A tryptophan on a loop near the end of the chain marks this site on a bacterial DUF4240 domain-containing protein, alongside a pair of glycines and helices rich in tyrosines and acidic residues. The binder is a nanobody, and both chains are numbered sequentially, without an antibody scheme.

Target: MKKVSSLLTQDQFWGIIDNSDKGSKLEELLEKLSEDELFGYDYWWNYFHKKSYNQSLWAVAYVVLGGCSDDGFDYFRYWLLTRGKAVFTSAMENADTLCDEFDLLTEDEYPESEEVAYLVMDVFENKLGKDFDDAEIEAESRIEFEEVSMPKIDFEWNEDDEDSIKKVCPNTFAKWWNNDKF

Starting binder: QVQLQESGGGLVQPGSSLRLSCAASGFYFKFHSMHWVRQAPGKGPEWVSIIRKDDGSTNYATSVKGRFSISRDNPSKTLYLQMNSLRPEDSAVYYCARAYGPFIDRRTGELRIAYRGQGTQVTVSS

Co-folded model of the target and the binder:
Amino acid sequence: MKKVSSLLTQDQFWGIIDNSDKGSKLEELLEKLSEDELFGYDYWWNYFHKKSYNQSLWAVAYVVLGGCSDDGFDYFRYWLLTRGKAVFTSAMENADTLCDEFDLLTEDEYPESEEVAYLVMDVFENKLGKDFDDAEIEAESRIEFEEVSMPKIDFEWNEDDEDSIKKVCPNTFAKWWNNDKF
Amino acid sequence: QVQLQESGGGLVQPGSSLRLSCAASGFYFKFHSMHWVRQAPGKGPEWVSIIRKDDGSTNYATSVKGRFSISRDNPSKTLYLQMNSLRPEDSAVYYCARAYGPFIDRRTGELRIAYRGQGTQVTVSS
Repeated sequence: MKKVSSLLTQDQFWGIIDNSDKGSKLEELLEKLSEDELFGYDYWWNYFHKKSYNQSLWAVAYVVLGGCSDDGFDYFRYWLLTRGKAVFTSAMENADTLCDEFDLLTEDEYPESEEVAYLVMDVFENKLGKDFDDAEIEAESRIEFEEVSMPKIDFEWNEDDEDSIKKVCPNTFAKWWNNDKF
Repeated sequence: QVQLQESGGGLVQPGSSLRLSCAASGFYFKFHSMHWVRQAPGKGPEWVSIIRKDDGSTNYATSVKGRFSISRDNPSKTLYLQMNSLRPEDSAVYYCARAYGPFIDRRTGELRIAYRGQGTQVTVSS
């Protein structure tokens, strides 16, 4: 039985993201994938989204957005994925590297997106004429759908302690804390 | 286009129950955490409840915990709020929200909500 993670490689996943023009062409690229490749894409999308669940990225989102709930942090990380492998990987190692990425957004663009996470399901259903959940259940006879665990967060910052946030992301804090662009 | 339509409000006596509904369209309802928010005349908005997309878990503001129950029916794209043991202080316009998560923006002091309906009025008086 094939593992869902073998249906598309990490390099293929990031190739799709990196060629999507920061997500704007993502639907078009996903339409070219087979059923099994769409399952593989969904796996890696959720894998990287879960792995980016960390306190440093949350501090950056909090600073830039003027606050950031659990749901808001989900949408921030969906947006982050669309920035591509290089930006995502750098931010995972040091969240403060995102400081200049926010300048690339126009006044009506926000570093948060929920609908981009559901494109794979929409494409799947439109392309294949099958309900995504039903197809996943049916495929369990031939595909092992691996689970991905969420990292646990041990916060170094507190929203009531401005200096604690600044320590996590000093450049982002300096530039964005008093900036109401978003 | 995201559309949310609340209904089920009304004028009731203290201790009564009401069930609010919110009809959703224009988005993949089952993949969104949904919220109820309320605003009384002359007061700021108040977050009331969430039902999460991932596991259906719920949470409530302290002021309504134990009296209100949030639920959803994904096939009909409908969100519900069952309000029991209503009190005069529950009087407000109630909004369902599809959101980036309601929170107080530290820069403006305002409750940030990305999408909400036009609301339904609940009035609790004798």

Every structure and binding outcome here is a computer prediction, with nothing measured. Each variant is made from the best binder so far, called the working design, and compared with it.

## Variant 1: R52A and R106F

The binder's Arg52, in CDR2, grazes target Asp70. Its Arg106, in CDR3, lies against target Gly66 and Trp177 and hydrogen-bonds to their backbones and that of Val63. Do R52A and R106F make the binder stickier?

Result: No, it is predicted to be less sticky. No reliable pose emerges, and neither mutation can be blamed alone.

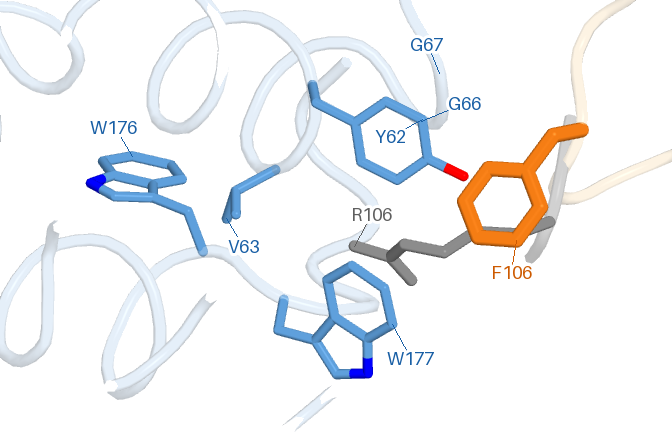
R106F, with the old side chain gray, the new one orange, and target residues including Gly66 and Trp177 blue. Throughout, dashed lines are the polar contacts of just the one model drawn; the discussion ignores those that don't recur across predictions.

## Variant 2: Y100P

Tyr100 in CDR3 rests on target Tyr75 and Glu112, and its backbone hydrogen-bonds to Ser69. Is Y100P an improvement?

Result: Yes, a predicted improvement, and it enters the working design. Proline keeps only the Tyr75 contact. Binder Arg106 gains a hydrogen bond to the target's Tyr62 backbone and packing against Val63, while binder His32 loses its bond to Glu114. Proline's restricted backbone may favor a loop shape that seats CDR3 better.

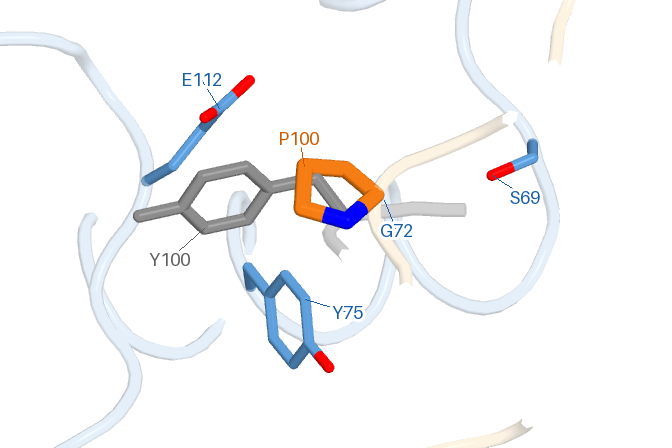
Y100P beside target Ser69, Tyr75 and Glu112.

## Variant 3: P100M and D105L

In CDR3, Pro100 sits against target Tyr75, and Asp105 brushes target Leu65 and Gly66. How do P100M and D105L affect the favorability of binding?

Result: It drops sharply in the prediction, leaving no dependable pose. Either mutation might disturb the loop's shape.

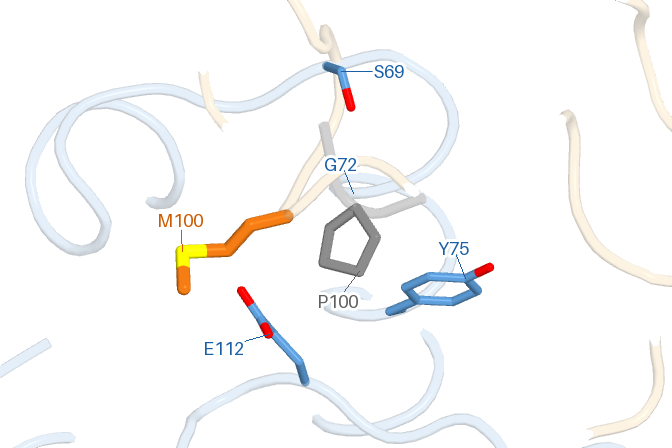
P100M laid onto the earlier pose, near target Tyr75 and Glu112.

## Variant 4: P100S and D105S

Suppose P100S and D105S put small, polar serines at the same binder positions, by target Tyr75 and by Leu65 and Gly66. Would the binder be poorer?

Result: Yes, it is predicted to be far poorer, and cannot be placed with confidence. Both greasy and polar replacements fail, suggesting that the proline, the aspartate or both have a specific structural role.

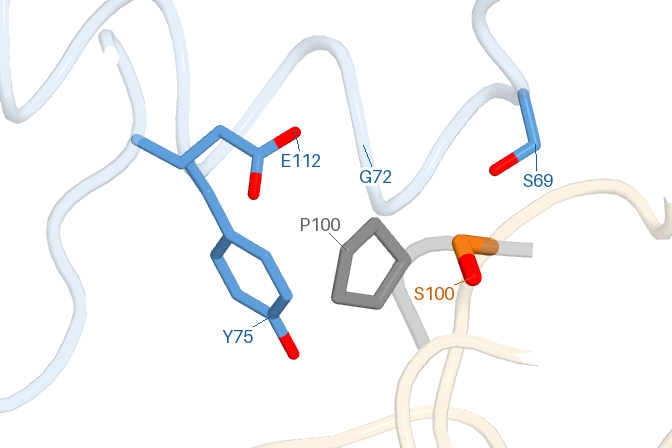
P100S laid onto the earlier pose, near target Ser69 and Tyr75.

## Variant 5: A99V and R106V

Ala99 in CDR3 touches target Asp71 and Tyr75. Binder Arg106 nestles against target Tyr62, Val63, Gly66 and Trp177, bonding to their backbones. Do A99V and R106V make the binder stickier?

Result: No, its computed stickiness is far lower, with no trustworthy pose. Branched valine might crowd position 99 or fall short at 106.

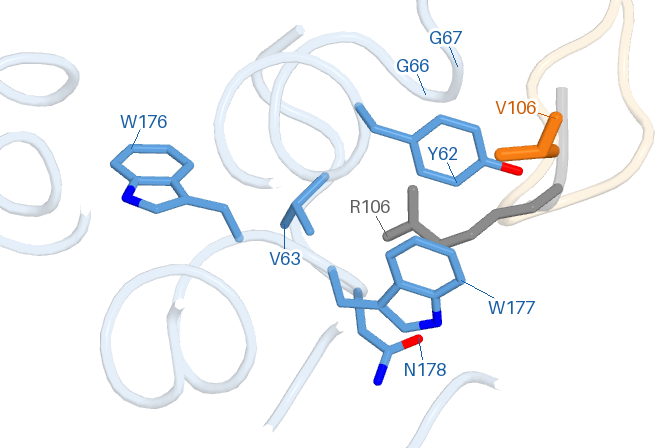
R106V among target Tyr62, Val63, Gly66 and Trp177.

## Variant 6: R106Q

R106Q changes only the binder arginine that links the target's Tyr62 and Val63 to Trp177. Is this variant an improvement?

Result: No, it is a large predicted step backward, without a convincing pose. Glutamine can donate hydrogen bonds but is shorter and uncharged, so polarity alone seems insufficient.

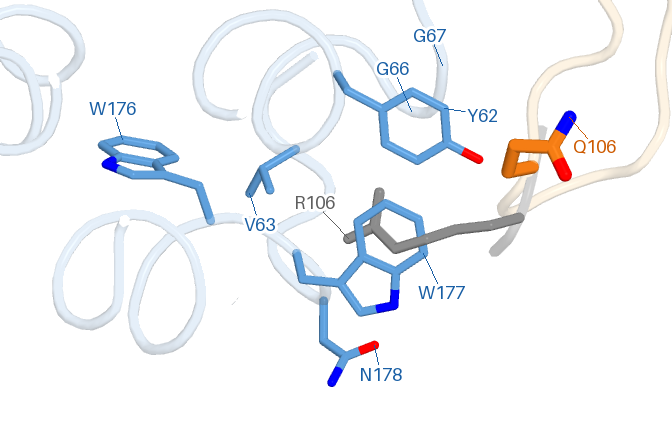
R106Q among target Tyr62, Val63 and Trp177.

## Variant 7: P100A

P100A removes the binder's proline ring from beside target Tyr75. How does that affect the favorability of binding?

Result: It goes down in the model. Alanine makes no lasting contact. Binder His32 regains its bond to target Glu114, but Ala99 and Arg106 lose their packing on target Asp71 and Val63, respectively. Proline's advantage therefore seems to come from its ring, beyond simply being smaller than tyrosine.

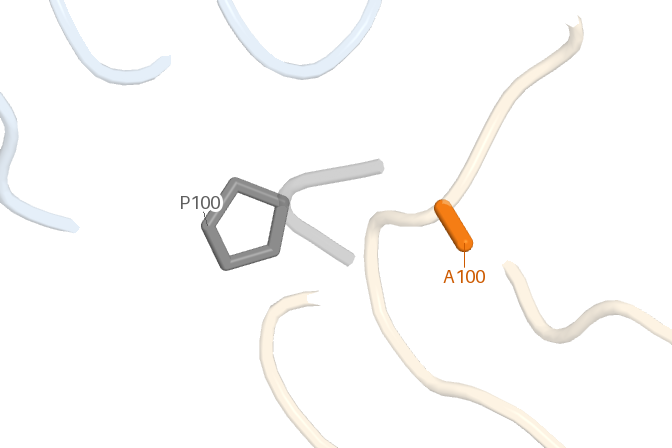
P100A, with the old binder laid onto the new pose and no target residue near enough to draw.

## Variant 8: R106L

Suppose R106L replaces the binder arginine lying against target Val63, Gly66 and Trp177. Would the binder be poorer?

Result: Yes, far poorer by prediction, and its placement is uncertain. Leucine's side chain cannot hydrogen-bond to the target's backbone, and its greasiness apparently does not compensate.

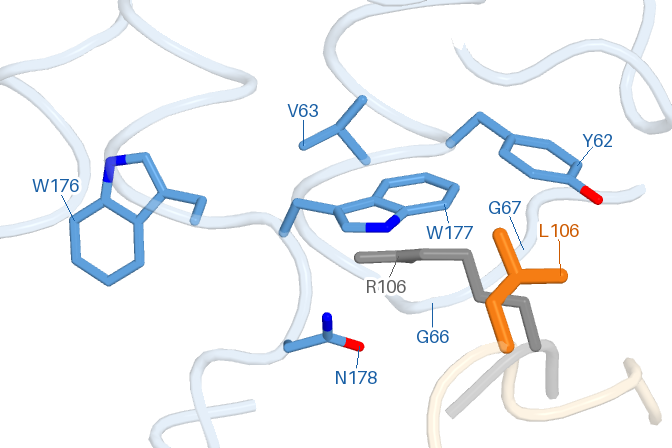
R106L among target Val63, Gly66 and Trp177.

## Variant 9: Y28R and R106V

Tyr28 in CDR1 leans on target Tyr118 and Asp122, hydrogen-bonding to the latter, while binder Arg106 holds the patch around Trp177. Do Y28R and R106V make the binder stickier?

Result: No, it is expected to be much less sticky, and no clear pose appears. R106V again accompanies a steep loss, which makes it the likelier cause, though it is not isolated.

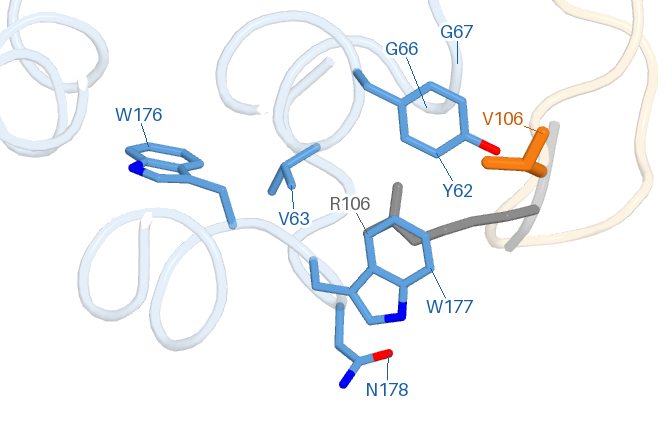
R106V beside target Tyr62, Gly66 and Trp177.

## Variant 10: Y28R

Y28R now comes alone, replacing the binder tyrosine beside target Tyr118 and Asp122. Is it an improvement?

Result: Yes, predicted binding improves, and Y28R joins Y100P in the working design. Arginine still lies on Tyr118 and forms salt bridges with target Asp122 and Glu125, so matching this helix's negative charge probably helps. Elsewhere, the binder's Gly101 backbone gains a hydrogen bond to target Asp71, and its His32 loses one to Tyr118.

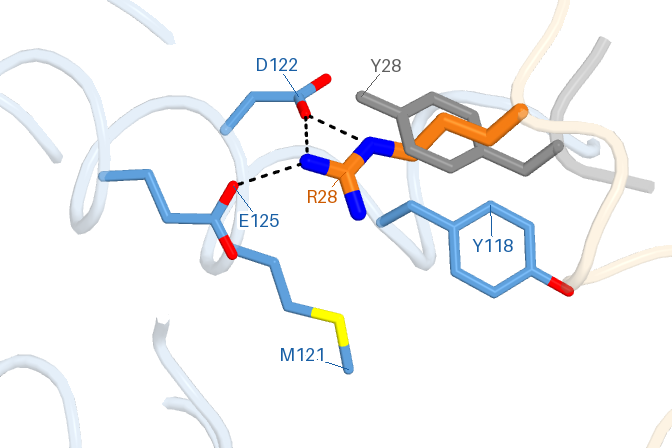
Y28R beside target Tyr118, Asp122 and Glu125.

## Variant 11: P102V

Pro102 in CDR3 has no consistent contact with the target. How does P102V affect the favorability of binding?

Result: It falls steeply in the prediction. Valine has no consistent contact either, but binder Ala99 loses its packing on target Tyr75, and binder Gly101 and Arg106 lose hydrogen bonds to Asp71 and Tyr62, respectively. Binder Ser33 gains one to Asp71. This proline probably positions its neighbors by shaping the loop.

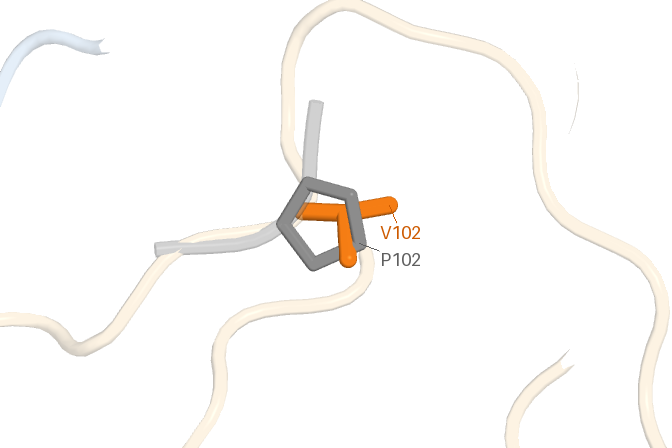
P102V, with no target residue near enough to draw.

## Variant 12: F31L

Phe31 in CDR1 presses against target Tyr118 and Met121. With F31L, would the binder be poorer?

Result: Yes, much poorer in the model. Leucine touches the same residues, so the contacts do not explain the loss. A broad, flat ring may simply fit this surface better.

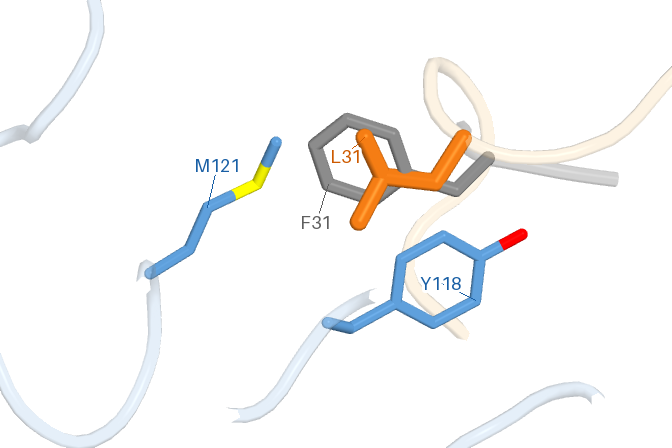
F31L against target Tyr118 and Met121.

## Variant 13: H32N and A99G

His32 in CDR1 hydrogen-bonds to target Tyr75 and touches both it and Glu114. Binder Ala99 meets target Asp71 and Tyr75. Do H32N and A99G make the binder stickier?

Result: No, it is predicted to be far less sticky. Asparagine bonds to target Glu115 instead, and glycine only skims Tyr75. Binder His35 and Arg106 lose bonds to Asp71 and Tyr62, respectively. Thinner packing around Tyr75 may be responsible, though the mutations' shares are unknown.

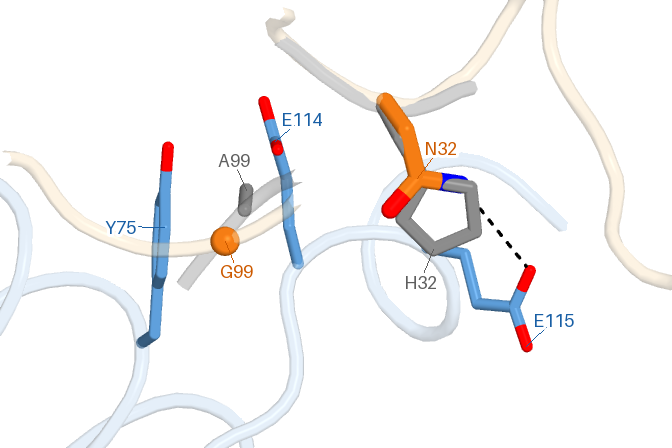
H32N and A99G near target Tyr75, Glu114 and Glu115, with the old binder laid onto the new pose.

## Variant 14: F31L and P100R

Binder Phe31 covers target Tyr118 and Met121, and binder Pro100 touches Tyr75. Is F31L with P100R an improvement?

Result: No, it is a large computed step backward. Leucine keeps the same partners, while arginine reaches target Tyr110 and forms a salt bridge with Glu112. Binder Arg107 picks up target Asp180, but binder His32 loses its bond to Tyr75, and Ala99 its packing on Asp71 and Tyr75. Since F31L is costly alone, P100R's own effect is unclear.

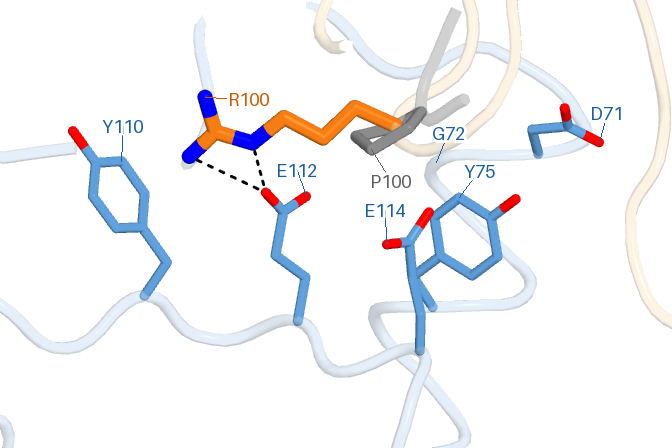
P100R near target Tyr75, Tyr110 and Glu112.

## Variant 15: R107K

Arg107 in CDR3 rests on target Gly66 and hydrogen-bonds to the backbones of Leu65, Asn179 and Phe182. How does R107K affect the favorability of binding?

Result: It is predicted to plunge, and no reliable pose remains. Lysine preserves the charge, so arginine's reach and forked array of hydrogen-bond donors are probably what count.

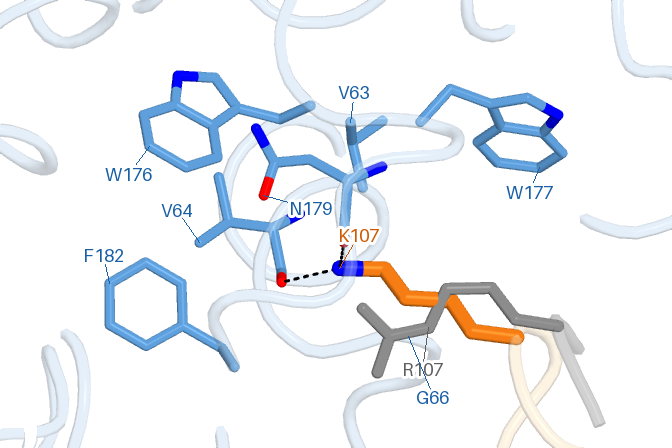
R107K near target Gly66, Asn179 and Phe182.

## Variant 16: R28Y and D105S

Binder Arg28 pairs with target Asp122 and Glu125, whereas binder Asp105 hardly reaches Leu65 and Gly66. Suppose R28Y and D105S were present. Would the binder be poorer?

Result: Yes, far poorer by prediction, with no settled pose. The reversal undoes an earlier gain, and D105S may add to the loss by unsettling CDR3.

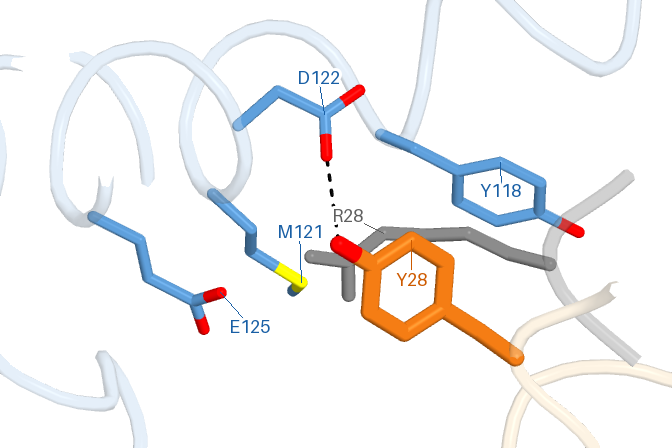
R28Y beside target Tyr118, Asp122 and Glu125.

## Variant 17: R28N and H35N

In CDR1, Arg28 bridges target Asp122 and Glu125, and His35 hydrogen-bonds to target Asp71. Do R28N and H35N make the binder stickier?

Result: No, modelled stickiness is much lower and the pose is unresolved. Short, neutral asparagine cannot replace the salt bridges, a plausible cost, though H35N may also contribute.

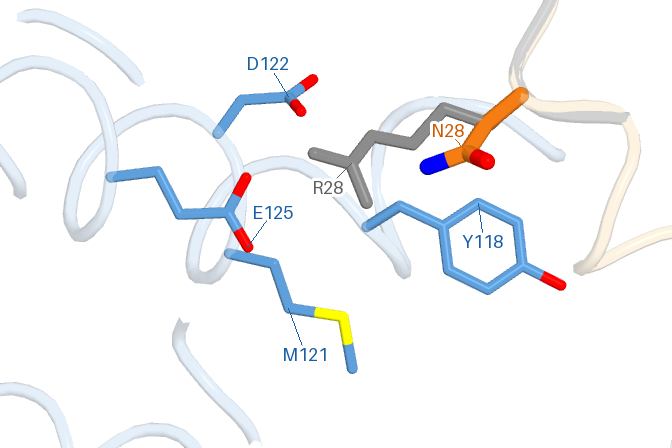
R28N laid onto the earlier pose, near target Asp122 and Glu125.

## Variant 18: A99G and R106Y

Binder Ala99 contacts target Asp71 and Tyr75, while binder Arg106 fits against Tyr62, Val63, Gly66 and Trp177. Is A99G with R106Y an improvement?

Result: Yes, a predicted improvement, and both enter the working design. Tyrosine keeps arginine's packing partners, adds target Asn178, and hydrogen-bonds to the Val63 and Asn178 backbones, while the main-chain bond to Gly66 persists. Binder Asp105 and Arg107 gain packing on Gly66 and Asn178, respectively. Glycine only grazes Asp71 and Tyr75, and binder His35 loses its bond to Asp71.

Like arginine, tyrosine offers a flat surface and a far-reaching donor, which may explain its fit. Glycine might also let the loop adjust, so neither mutation earns sole credit.

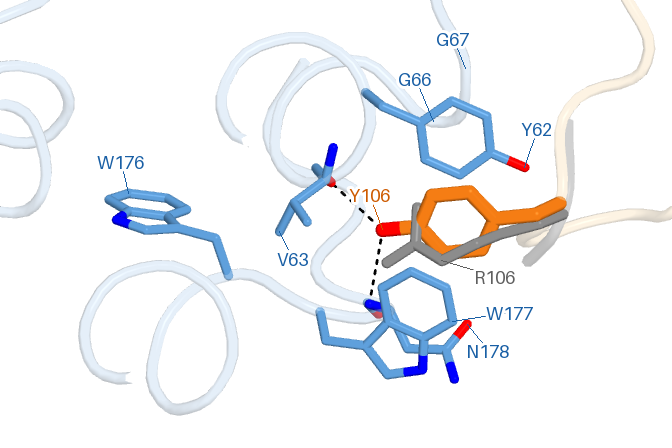
R106Y among target Val63, Gly66, Trp177 and Asn178.

## What the target wants

The best design carries Y28R, A99G, Y100P and R106Y. It is predicted to bind far better than the start, with moderate confidence in its modelled interface.

Final binder: QVQLQESGGGLVQPGSSLRLSCAASGFRFKFHSMHWVRQAPGKGPEWVSIIRKDDGSTNYATSVKGRFSISRDNPSKTLYLQMNSLRPEDSAVYYCARGPGPFIDYRTGELRIAYRGQGTQVTVSS

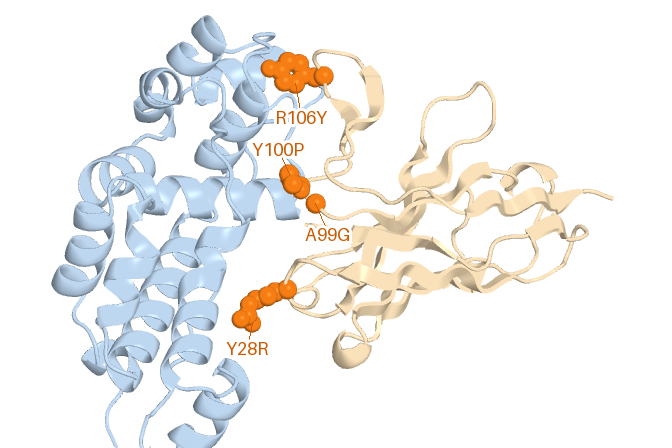
The final complex, with the target pale blue, the binder pale orange and the changed side chains as orange spheres.

The predictions favor a CDR3 that grips the target's backbone around Gly66 and Trp177. Binder position 106 suits a long side chain that both packs and donates hydrogen bonds: arginine, or tyrosine alongside Gly99. Position 107 prefers arginine, and 100 and 102 prefer prolines, probably for loop shape.

In CDR1, they favor arginine at 28 against target Asp122 and Glu125, and phenylalanine at 31 against Met121. The final binder also keeps His32 on target Tyr75, and its Lys30, Arg52, Lys53 and Arg98 pair with target Asp133, Asp70, Asp74 and Glu114, respectively, though none of these is tested alone.

The predictions argue against shorter or purely greasy side chains at 106, against replacing either proline, and against assuming that lysine can stand in for Arg107 or leucine for Phe31.